# Fitting a minibinder to the loops of a Bacteroidota methyltransferase

The site on this SAM-dependent methyltransferase RsmB/NOP-type domain protein from Bacteroidota poses a mixed chemical problem. Its loops expose hydrophobic side chains alongside charges and backbone groups, and a binder must cover the former without stranding the latter. Both the structures and the binding changes described here are computed predictions, not measurements.

Target sequence: MAKLLENQGILSQDPGPNYPSALVLSRQNIFQNDLFKSGFFEVQDANSQLIAPFLDVQAGMRVIDACAGAGGKSLHLAALMKNKGTLLCLDKEAYKLNELRNRSSRAGVSIIETRPIESTKTIKRLHRSCDRLLLDVPCSGLGVLRRNPDAKWKLSPSFISEIHTIQAQILSQYSEMLKPGGKLVYATCSILPSENQKQVSSFLEASKNFELEEESTIWPDQKGFDGFYMARLTRKNN

Starting 81-residue minibinder: SLSIEEKVEILDSLNDEQGHMFLRMLFHNIFASGGSLKTFVEVLERMEEKFKRRGLEDSEGFKVLLDFLEVMRKELEEANQ

Predicted complex (target, then binder):
Amino acid sequence: MAKLLENQGILSQDPGPNYPSALVLSRQNIFQNDLFKSGFFEVQDANSQLIAPFLDVQAGMRVIDACAGAGGKSLHLAALMKNKGTLLCLDKEAYKLNELRNRSSRAGVSIIETRPIESTKTIKRLHRSCDRLLLDVPCSGLGVLRRNPDAKWKLSPSFISEIHTIQAQILSQYSEMLKPGGKLVYATCSILPSENQKQVSSFLEASKNFELEEESTIWPDQKGFDGFYMARLTRKNN
Amino acid sequence: SLSIEEKVEILDSLNDEQGHMFLRMLFHNIFASGGSLKTFVEVLERMEEKFKRRGLEDSEGFKVLLDFLEVMRKELEEANQ
């Protein structure tokens, strides 16, 4: 792991009197190294570990992770809840929830229930049911250096437009699962404003029942940590 | 750091998937160095100009560049609103 990052850093250093030749050889080495492309770095996202604590969960709460995937953040949430309460993990892709269940069983977690999202009825039956709601939504991954299994590598105008539609739909529809007085976190692995601040502000303009409590953008840095965005919203009691 | 000509030469040598990964890495490095979305758009525009001057417009790398540029120009326009 660290040697691959050091090789990338070495490529950015001036190797002395033959700058162009050293850069050409270094470029070939980077793109010939399948470890970067194979997702070898997927497990080391230290920055995304800030999202679960940001939701402000407590033992005994009813919590929904609405885009749970294979459950990395779900397991983190369960640990923060001290394995007490209920944690409902939803995803449109039922096969991802199989891996989440296997991981939950191996970790000895008893509070996780999985439920595939089969239609809008799945969400509607859960209206006003949770104290805390995590919306870790599909995104472009613009800010991620490492390969993410859920991130698309290709970026096009049609792809980003589709992502914006999905993000807006999730925020508008899934937010209704939150109880009055509850908190949700909207999070992406992107630093593009159109996926982040604009989505949140557009939602708040359309949904006067919600207000922004806190938001944070974590920028990529020279140590290779990924960028991401998170916003915590509260649902008003009125 | 890489010159615009070196960036063009690299991108021109890459297939579609590799080109996307290269531009994502360039994006990351620009922000990690204190750059901005505007900085990235300017770099892409200078690369576009060099591709055209060298007659490399048929390459997969150039097509990837144009997709990034269109997306990022829209991002920059919306950020200024």
């Amino acid at each position: 792991m660290a040697k691959l990052l050091e090789n990338q850093g070495i490529l950015s250093q001036d190797p002395g009197p033959n700058y162009p030749s050293a850069l050409v050889l270094s470029r070939q080495n980077i793109f010939q190294n399948d470890l970067f492309k194979s997702g070898f770095f997927e497990v080391q996202d230290a920055n995304s570990q800030l999202i679960a604590p940001f939701l402000d969960v407590q033992a005994g709460m009813r919590v929904i992770d609405a885009c749970a995937g294979a459950g990395g953040k779900s397991l983190h949430l369960a640990a923060l809840m001290k394995n007490k309460g209920t944690l409902l993990c939803l995803d449109k892709e039922a096969y991802k929830l199989n891996e989440l269940r296997n991981r939950s069983s191996r970790a000895g977690v008893s509070i996780i229930e999985t439920r595939p999202i089969e239609s809008t009825k799945t969400i509607k039956r859960l209206h006003r049911s949770c104290d805390r709601l995590l919306l870790d939504v599909p995104c472009s991954g613009l800010g991620v250096l490492r390969r993410n299994p859920d991130a698309k590598w290709k970026l096009s105008p049609s792809f980003i437009s589709e992502i914006h539609t999905i993000q807006a739909q999730i925020l508008s529809q899934y937010s209704e699962m939150l109880k009055p007085g509850g908190k949700l976190v909207y999070a992406t692995c992107s630093i593009l404003p159109s996926e982040n601040q604009k989505q949140v502000s557009s939602f708040l303009e359309a949904s006067k029942n919600f207000e922004l409590e806190e938001e944070s953008t974590i920028w990529p840095d020279q140590k290779g940590f990924d960028g991401f965005y998170m916003a915590r919203l509260t649902r008003k009691n009125n | 750091s890489l010159s615009i000509e070196e960036k063009v030469e690299i991108l021109d040598s890459l297939n579609d998937e590799q080109g996307h990964m290269f531009l994502r890495m360039l994006f990351h490095n620009i922000f990690a160095s204190g750059g901005s979305l505007k900085t990235f758009v300017e770099v892409l525009e200078r690369m576009e100009e060099k591709f055209k001057r060298r007659g490399l417009e048929d390459s997969e790398g150039f097509k990837v560049l144009l997709d990034f540029l269109e997306v990022m120009r829209k991002e920059l326009e919306e950020a200024n609103q």

Every mutation is in the binder. Each variant is compared with the parent sequence, the best design so far, which stays in place unless a variant improves on it.

## Helix 4 across the target's surface

Is any binding penalty predicted from Asp67Asn + Lys74Ile + Glu75Gln? Asp67 touches target Ser156 and Pro157, Lys74 has no lasting contact, and Glu75 rests on target Leu192 and hydrogen-bonds to Ser194.

Result: Yes, a large predicted penalty. The mutated positions keep most contacts, but the binder shifts and its His20 and Arg24 leave target Trp153. No single mutation can be blamed.

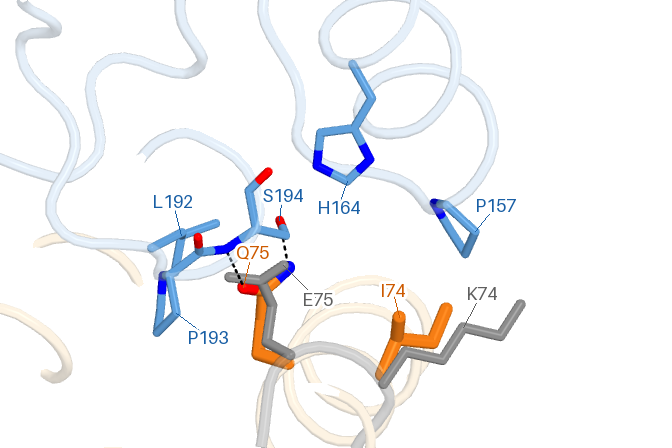
Glu75Gln and Lys74Ile near target Pro157, Leu192 and Ser194, with old side chains gray, new ones orange and target residues blue. The close-ups each come from a single predicted structure, whose polar contacts are dashed; the text goes by what most predictions agree on, which may be fewer bonds.

Should I prioritize Val71Thr when choosing binders to make? Val71 lies against target Leu155, Ser156, Pro157 and Ile160.

Result: No, predicted binding falls. Threonine keeps only Leu155 and Ile160, and the binder moves. Its hydroxyl probably suits this largely hydrophobic patch less than valine's methyl.

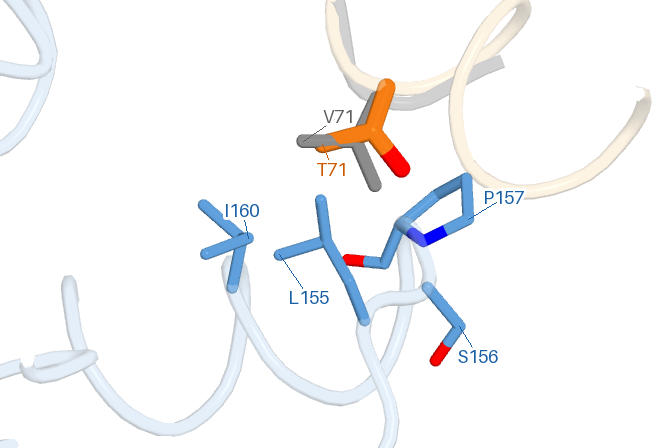
Val71Thr with target Leu155, Ser156, Pro157 and Ile160.

## Helix 2 and the surrounding contacts

How will Arg24Lys + Phe27Asn + Phe31Leu affect complex formation? Arg24 hydrogen-bonds to the target backbone at Ser140, Gly141, Lys152 and Trp153. Phe27 covers target Leu142, Ile191 and Leu192, while Phe31 meets target Ile191, Trp219 and Pro220.

Result: Complex formation is predicted to be strongly disfavoured. Leu31 keeps its partners, but Lys24 makes fewer backbone bonds and Asn27 only grazes the target. Either loss could be responsible.

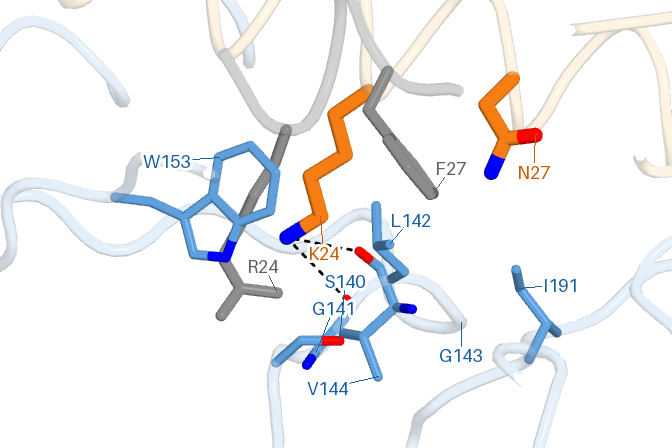
Arg24Lys and Phe27Asn with target Gly141, Leu142, Val144, Trp153 and Ile191.

Should I expect His20Trp to leave binding intact, or change it? His20 touches target Trp153, Lys154 and Leu155 and hydrogen-bonds to the Leu155 backbone.

Result: Expect a change for the worse. The binder shifts, and position 20 loses Trp153 and the hydrogen bond. The larger, less polar ring may fit this loop poorly.

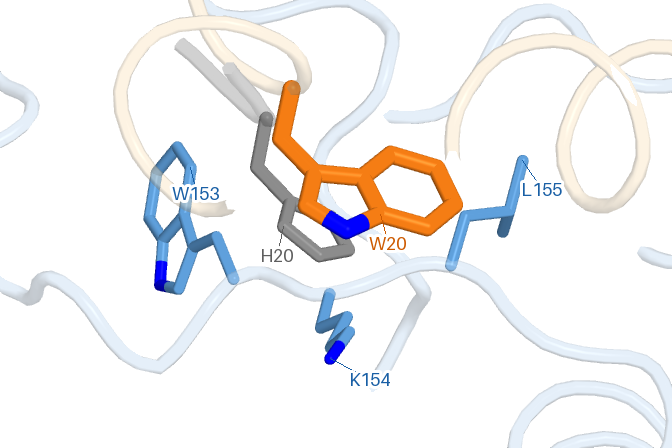
His20Trp with target Trp153, Lys154 and Leu155.

Does Phe22Leu + Val71Pro + Glu75Asp carry a predicted penalty? Phe22 has no regular partner, while Val71 and Glu75 meet the target around Pro157 and Ser194, respectively.

Result: Yes, a heavy one, and no reliable bound arrangement is predicted. Proline could disrupt helix 4 and aspartate might not reach Ser194, but neither is tested alone.

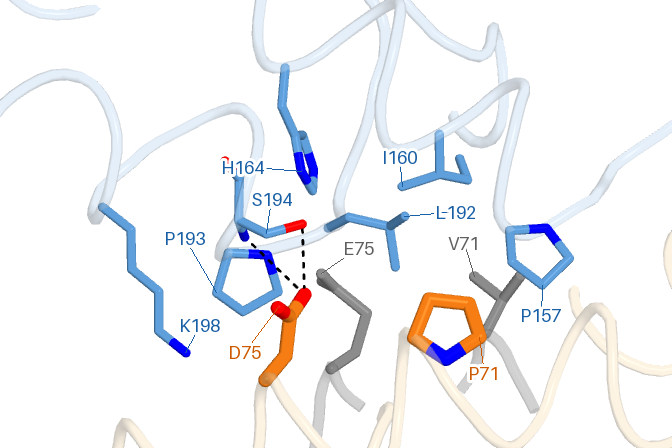
Glu75Asp and Val71Pro with target Pro157, Ile160, Leu192 and Ser194.

Does Met25Gln deserve priority? Met25 rests against the target's own Phe31.

Result: Yes, predicted binding rises, and this variant becomes the parent sequence. Gln25 has no persistent contact, so the benefit may be indirect. The binder resettles, bringing its Met21 and Arg24 onto target Pro149, and Arg24 trades backbone bonds to target Ser140 and Trp153 for one to Val144.

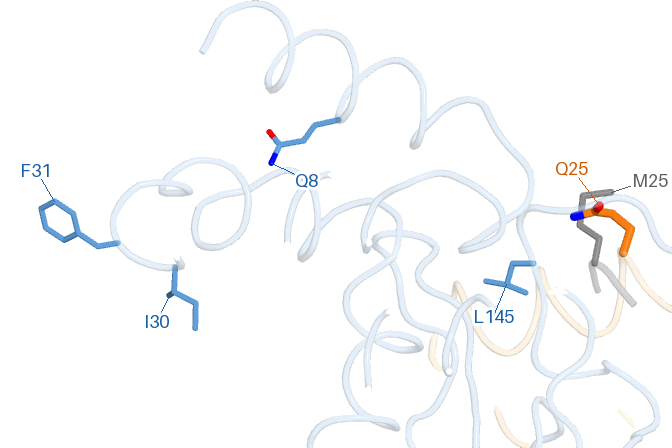
Met25Gln with target Gln8, Ile30, Phe31 and Leu145.

What does His20Phe do to complex formation? In this parent sequence, His20 touches target Trp153, Lys154 and Leu155.

Result: Complex formation is predicted to suffer greatly. Phe20 loses Trp153, and binder Arg24 loses target Pro149 and its bond to Gly141. A nonpolar ring here may unsettle neighbouring contacts.

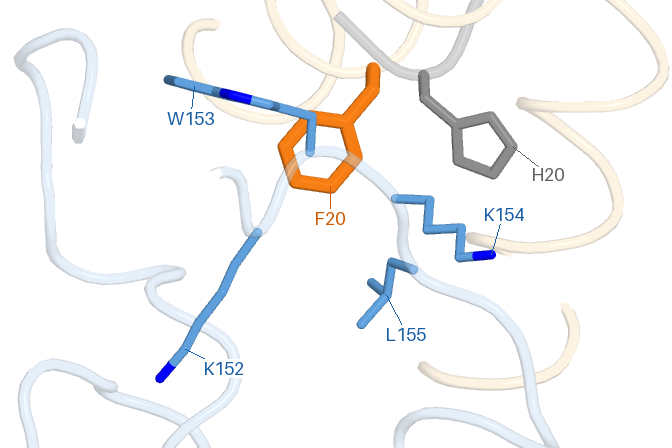
His20Phe with target Lys152, Trp153, Lys154 and Leu155.

## The patches around target Leu155 and Pro193

Should I expect Ile10Asp + Phe68Trp + Glu78Ile to alter binding? Ile10 has no stable target contact, Phe68 touches target Trp153 and Leu155, and Glu78 touches target Pro193 and forms a salt bridge with Lys198.

Result: Yes, a change for the better is predicted, and all three mutations carry forward. Trp68 meets target Leu142 and Leu155, Ile78 meets Pro193 and Ser194, and Asp10 finds no partner. Added hydrophobic contact may outweigh the lost salt bridge, though the credit cannot be divided.

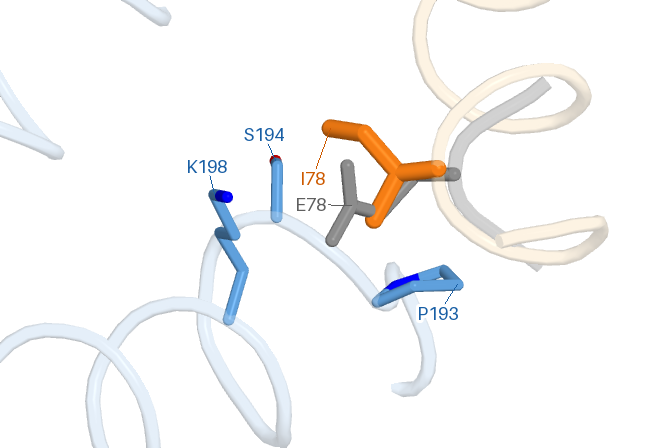
Glu78Ile with target Pro193, Ser194 and Lys198.

Is there any predicted cost to Asp67Val? Asp67 sits against target Ser156 and Pro157.

Result: None; it is a predicted bonus, and valine joins the parent sequence. Val67 touches only Ser156, while binder Arg24 regains target Pro149. Removing a charge that has no salt-bridge partner may make this edge easier to bury.

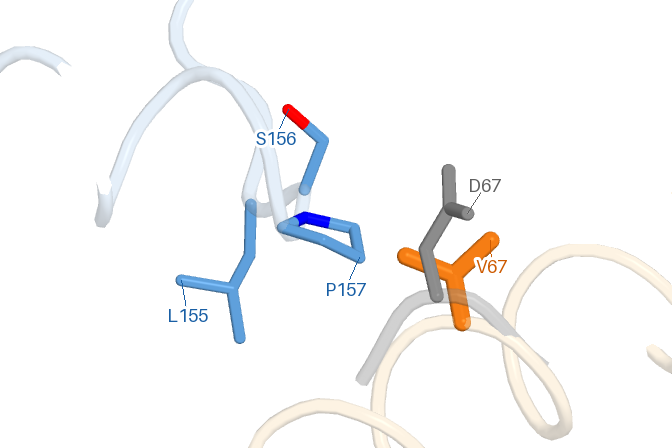
Asp67Val with target Leu155, Ser156 and Pro157.

Should I move Trp68Glu up the queue? Trp68 now spans target Leu142, Trp153 and Leu155.

Result: No, predicted binding drops sharply. Glu68 merely brushes Leu155, and binder His20 loses its hold on that residue. A carboxylate is probably a poor substitute for a broad ring among these hydrophobic side chains.

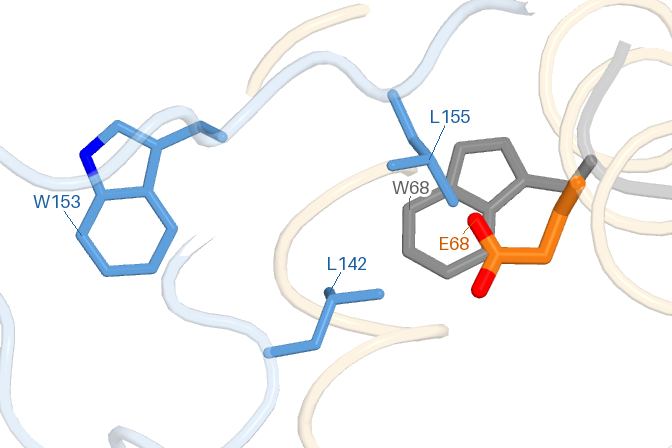
Trp68Glu with target Leu142, Trp153 and Leu155.

How does complex formation respond to Phe27Ala + Glu70Tyr + Ala79Leu? Phe27 covers target Leu142, Ile191 and Leu192, Glu70 touches target Pro157, and Ala79 skims target Pro193.

Result: It is predicted to be much less favourable. Tyr70 keeps Pro157 and Leu79 settles on Pro193, but Ala27 loses all three partners. That uncovered patch is the likeliest cause, although the mutations are not separated.

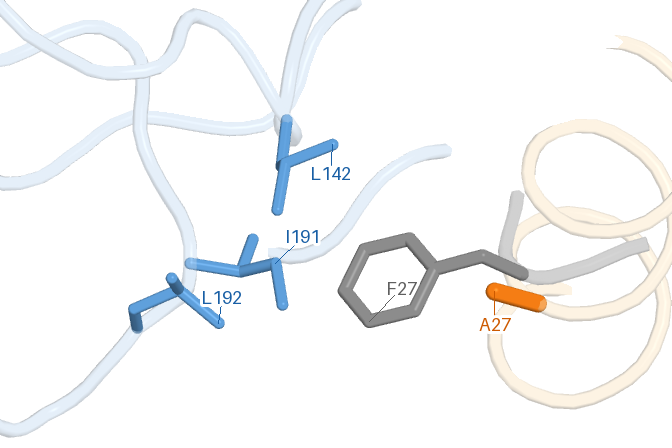
Phe27Ala with target Leu142, Ile191 and Leu192.

Should I expect Val67Leu to preserve binding, or change it? Val67 contacts target Ser156.

Result: Expect it to stay about the same, so valine remains. Leu67 only grazes target Leu155, Ser156 and Pro157, suggesting that extra hydrophobic bulk adds little here.

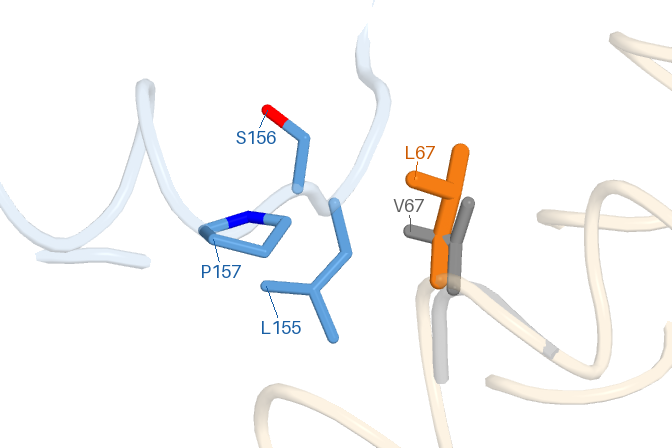
Val67Leu with target Leu155, Ser156 and Pro157.

## Along helix 2 and beyond

Is a penalty predicted for Glu17Met + Phe31Ile + Glu75Arg? Glu17 brushes target Ala151 and Lys154, and Phe31 meets target Ile191, Trp219 and Pro220. Glu75 lies on target Leu192 and Pro193 and hydrogen-bonds to Ser194.

Result: Yes, a severe predicted penalty, with no dependable placement of the binder. Reversing the charge beside Ser194 is a plausible cause, but it is not isolated.

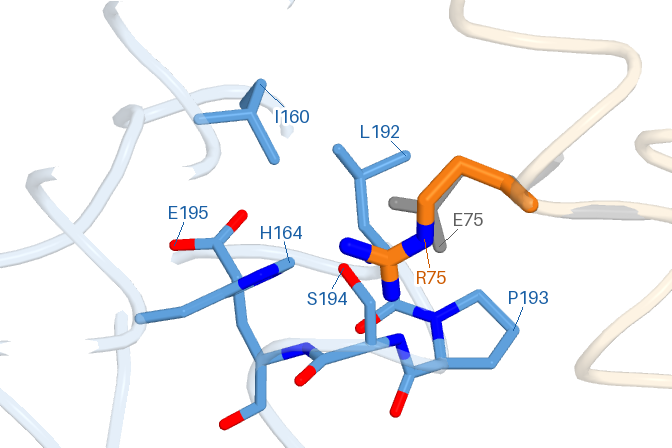
Glu75Arg, overlaid on the parent sequence's pose, with target Leu192, Pro193, Ser194 and Glu195.

Should I favour Asp16Asn? Asp16 forms a salt bridge with target Lys154.

Result: There is no particular reason to, as predicted binding is essentially unchanged. Asn16 hydrogen-bonds to the same lysine, which apparently compensates.

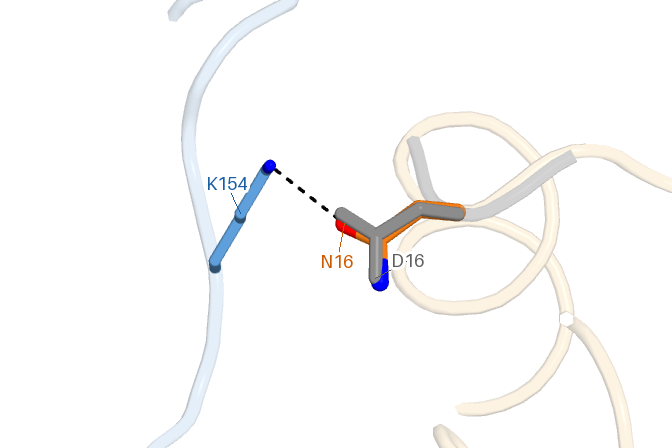
Asp16Asn with target Lys154.

What is the outlook for complex formation with His20Tyr? His20 touches target Lys154 and Leu155 and hydrogen-bonds to the Leu155 backbone.

Result: Complex formation is predicted to be disfavoured. Tyr20 lacks that bond, and binder Met21 and Arg24 lose contact with target Trp153. All three replacement rings are larger than histidine's, suggesting that its compact, polar shape matters.

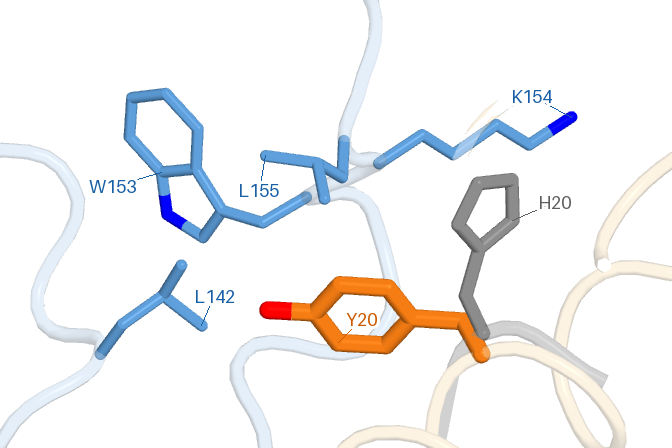
His20Tyr with target Leu142, Trp153, Lys154 and Leu155.

Should I expect Glu17Leu to make a difference to binding? Glu17 only skims target Ala151 and Lys154.

Result: Binding is predicted to remain intact, without improving. Leu17 lies against target Lys152 and Lys154, but these flexible side chains probably offer little burial.

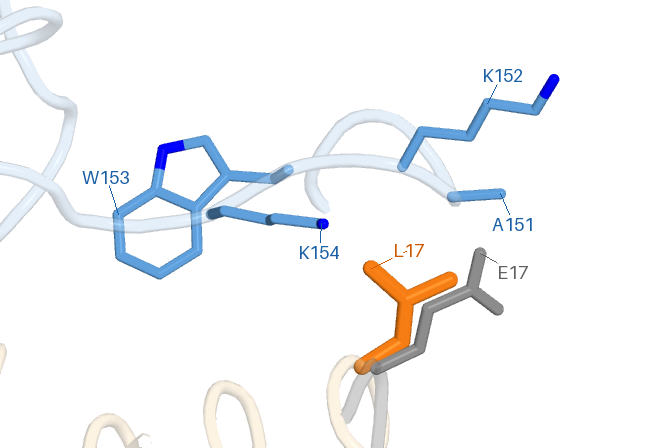
Glu17Leu with target Ala151, Lys152, Trp153 and Lys154.

Is any penalty predicted from Phe31Ile alone? Binder Phe31 touches target Ile191, Trp219 and Pro220.

Result: None is predicted, and no bonus either. Ile31 loses Trp219 but keeps the other two, so a ring seems unnecessary. This points toward positions 17 or 75 in the earlier variant that included Phe31Ile.

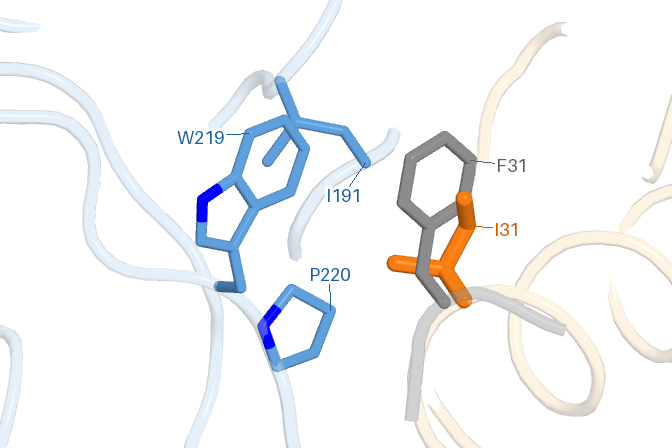
Phe31Ile with target Ile191, Trp219 and Pro220.

## What this target wants

The best design carries Ile10Asp + Met25Gln + Asp67Val + Phe68Trp + Glu78Ile. It has a confidently modelled interface and is predicted to bind far better than the starting design.

Final sequence: SLSIEEKVEDLDSLNDEQGHMFLRQLFHNIFASGGSLKTFVEVLERMEEKFKRRGLEDSEGFKVLLVWLEVMRKELEIANQ

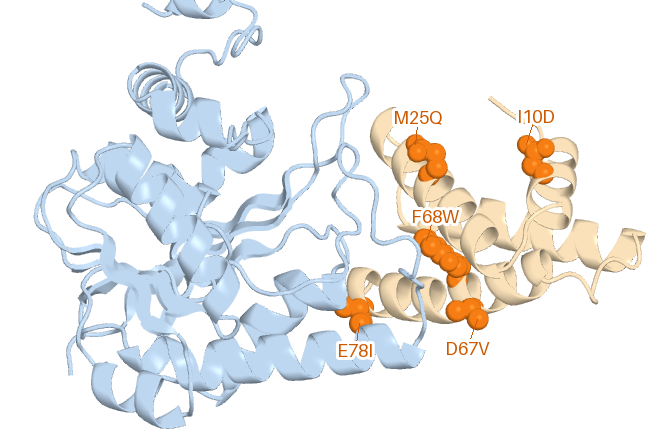
The final complex, with the target pale blue, the binder pale orange and side chains that differ from the start as orange spheres.

The predictions favor hydrophobic cover from the binder: a large aromatic at 68 over target Leu142, Trp153 and Leu155, valine at 71 beside target Pro157, and probably phenylalanine at 27 over target Ile191 and Leu192. Valine or leucine serves at 67, and phenylalanine or isoleucine at 31.

Among the binder's polar positions, they favor histidine at 20 against the target's Lys154 and Leu155, and glutamine over methionine at 25. Arg24, bonded to the target backbone, and Glu75, bonded to target Ser194, look worth keeping, though both change only alongside other mutations. Position 16 accepts aspartate or asparagine, and 17 accepts glutamate or leucine.

The predictions argue against larger rings at 20, acidic side chains at 67 or 68, threonine at 71 and, less certainly, proline at 71 or a small side chain at 27.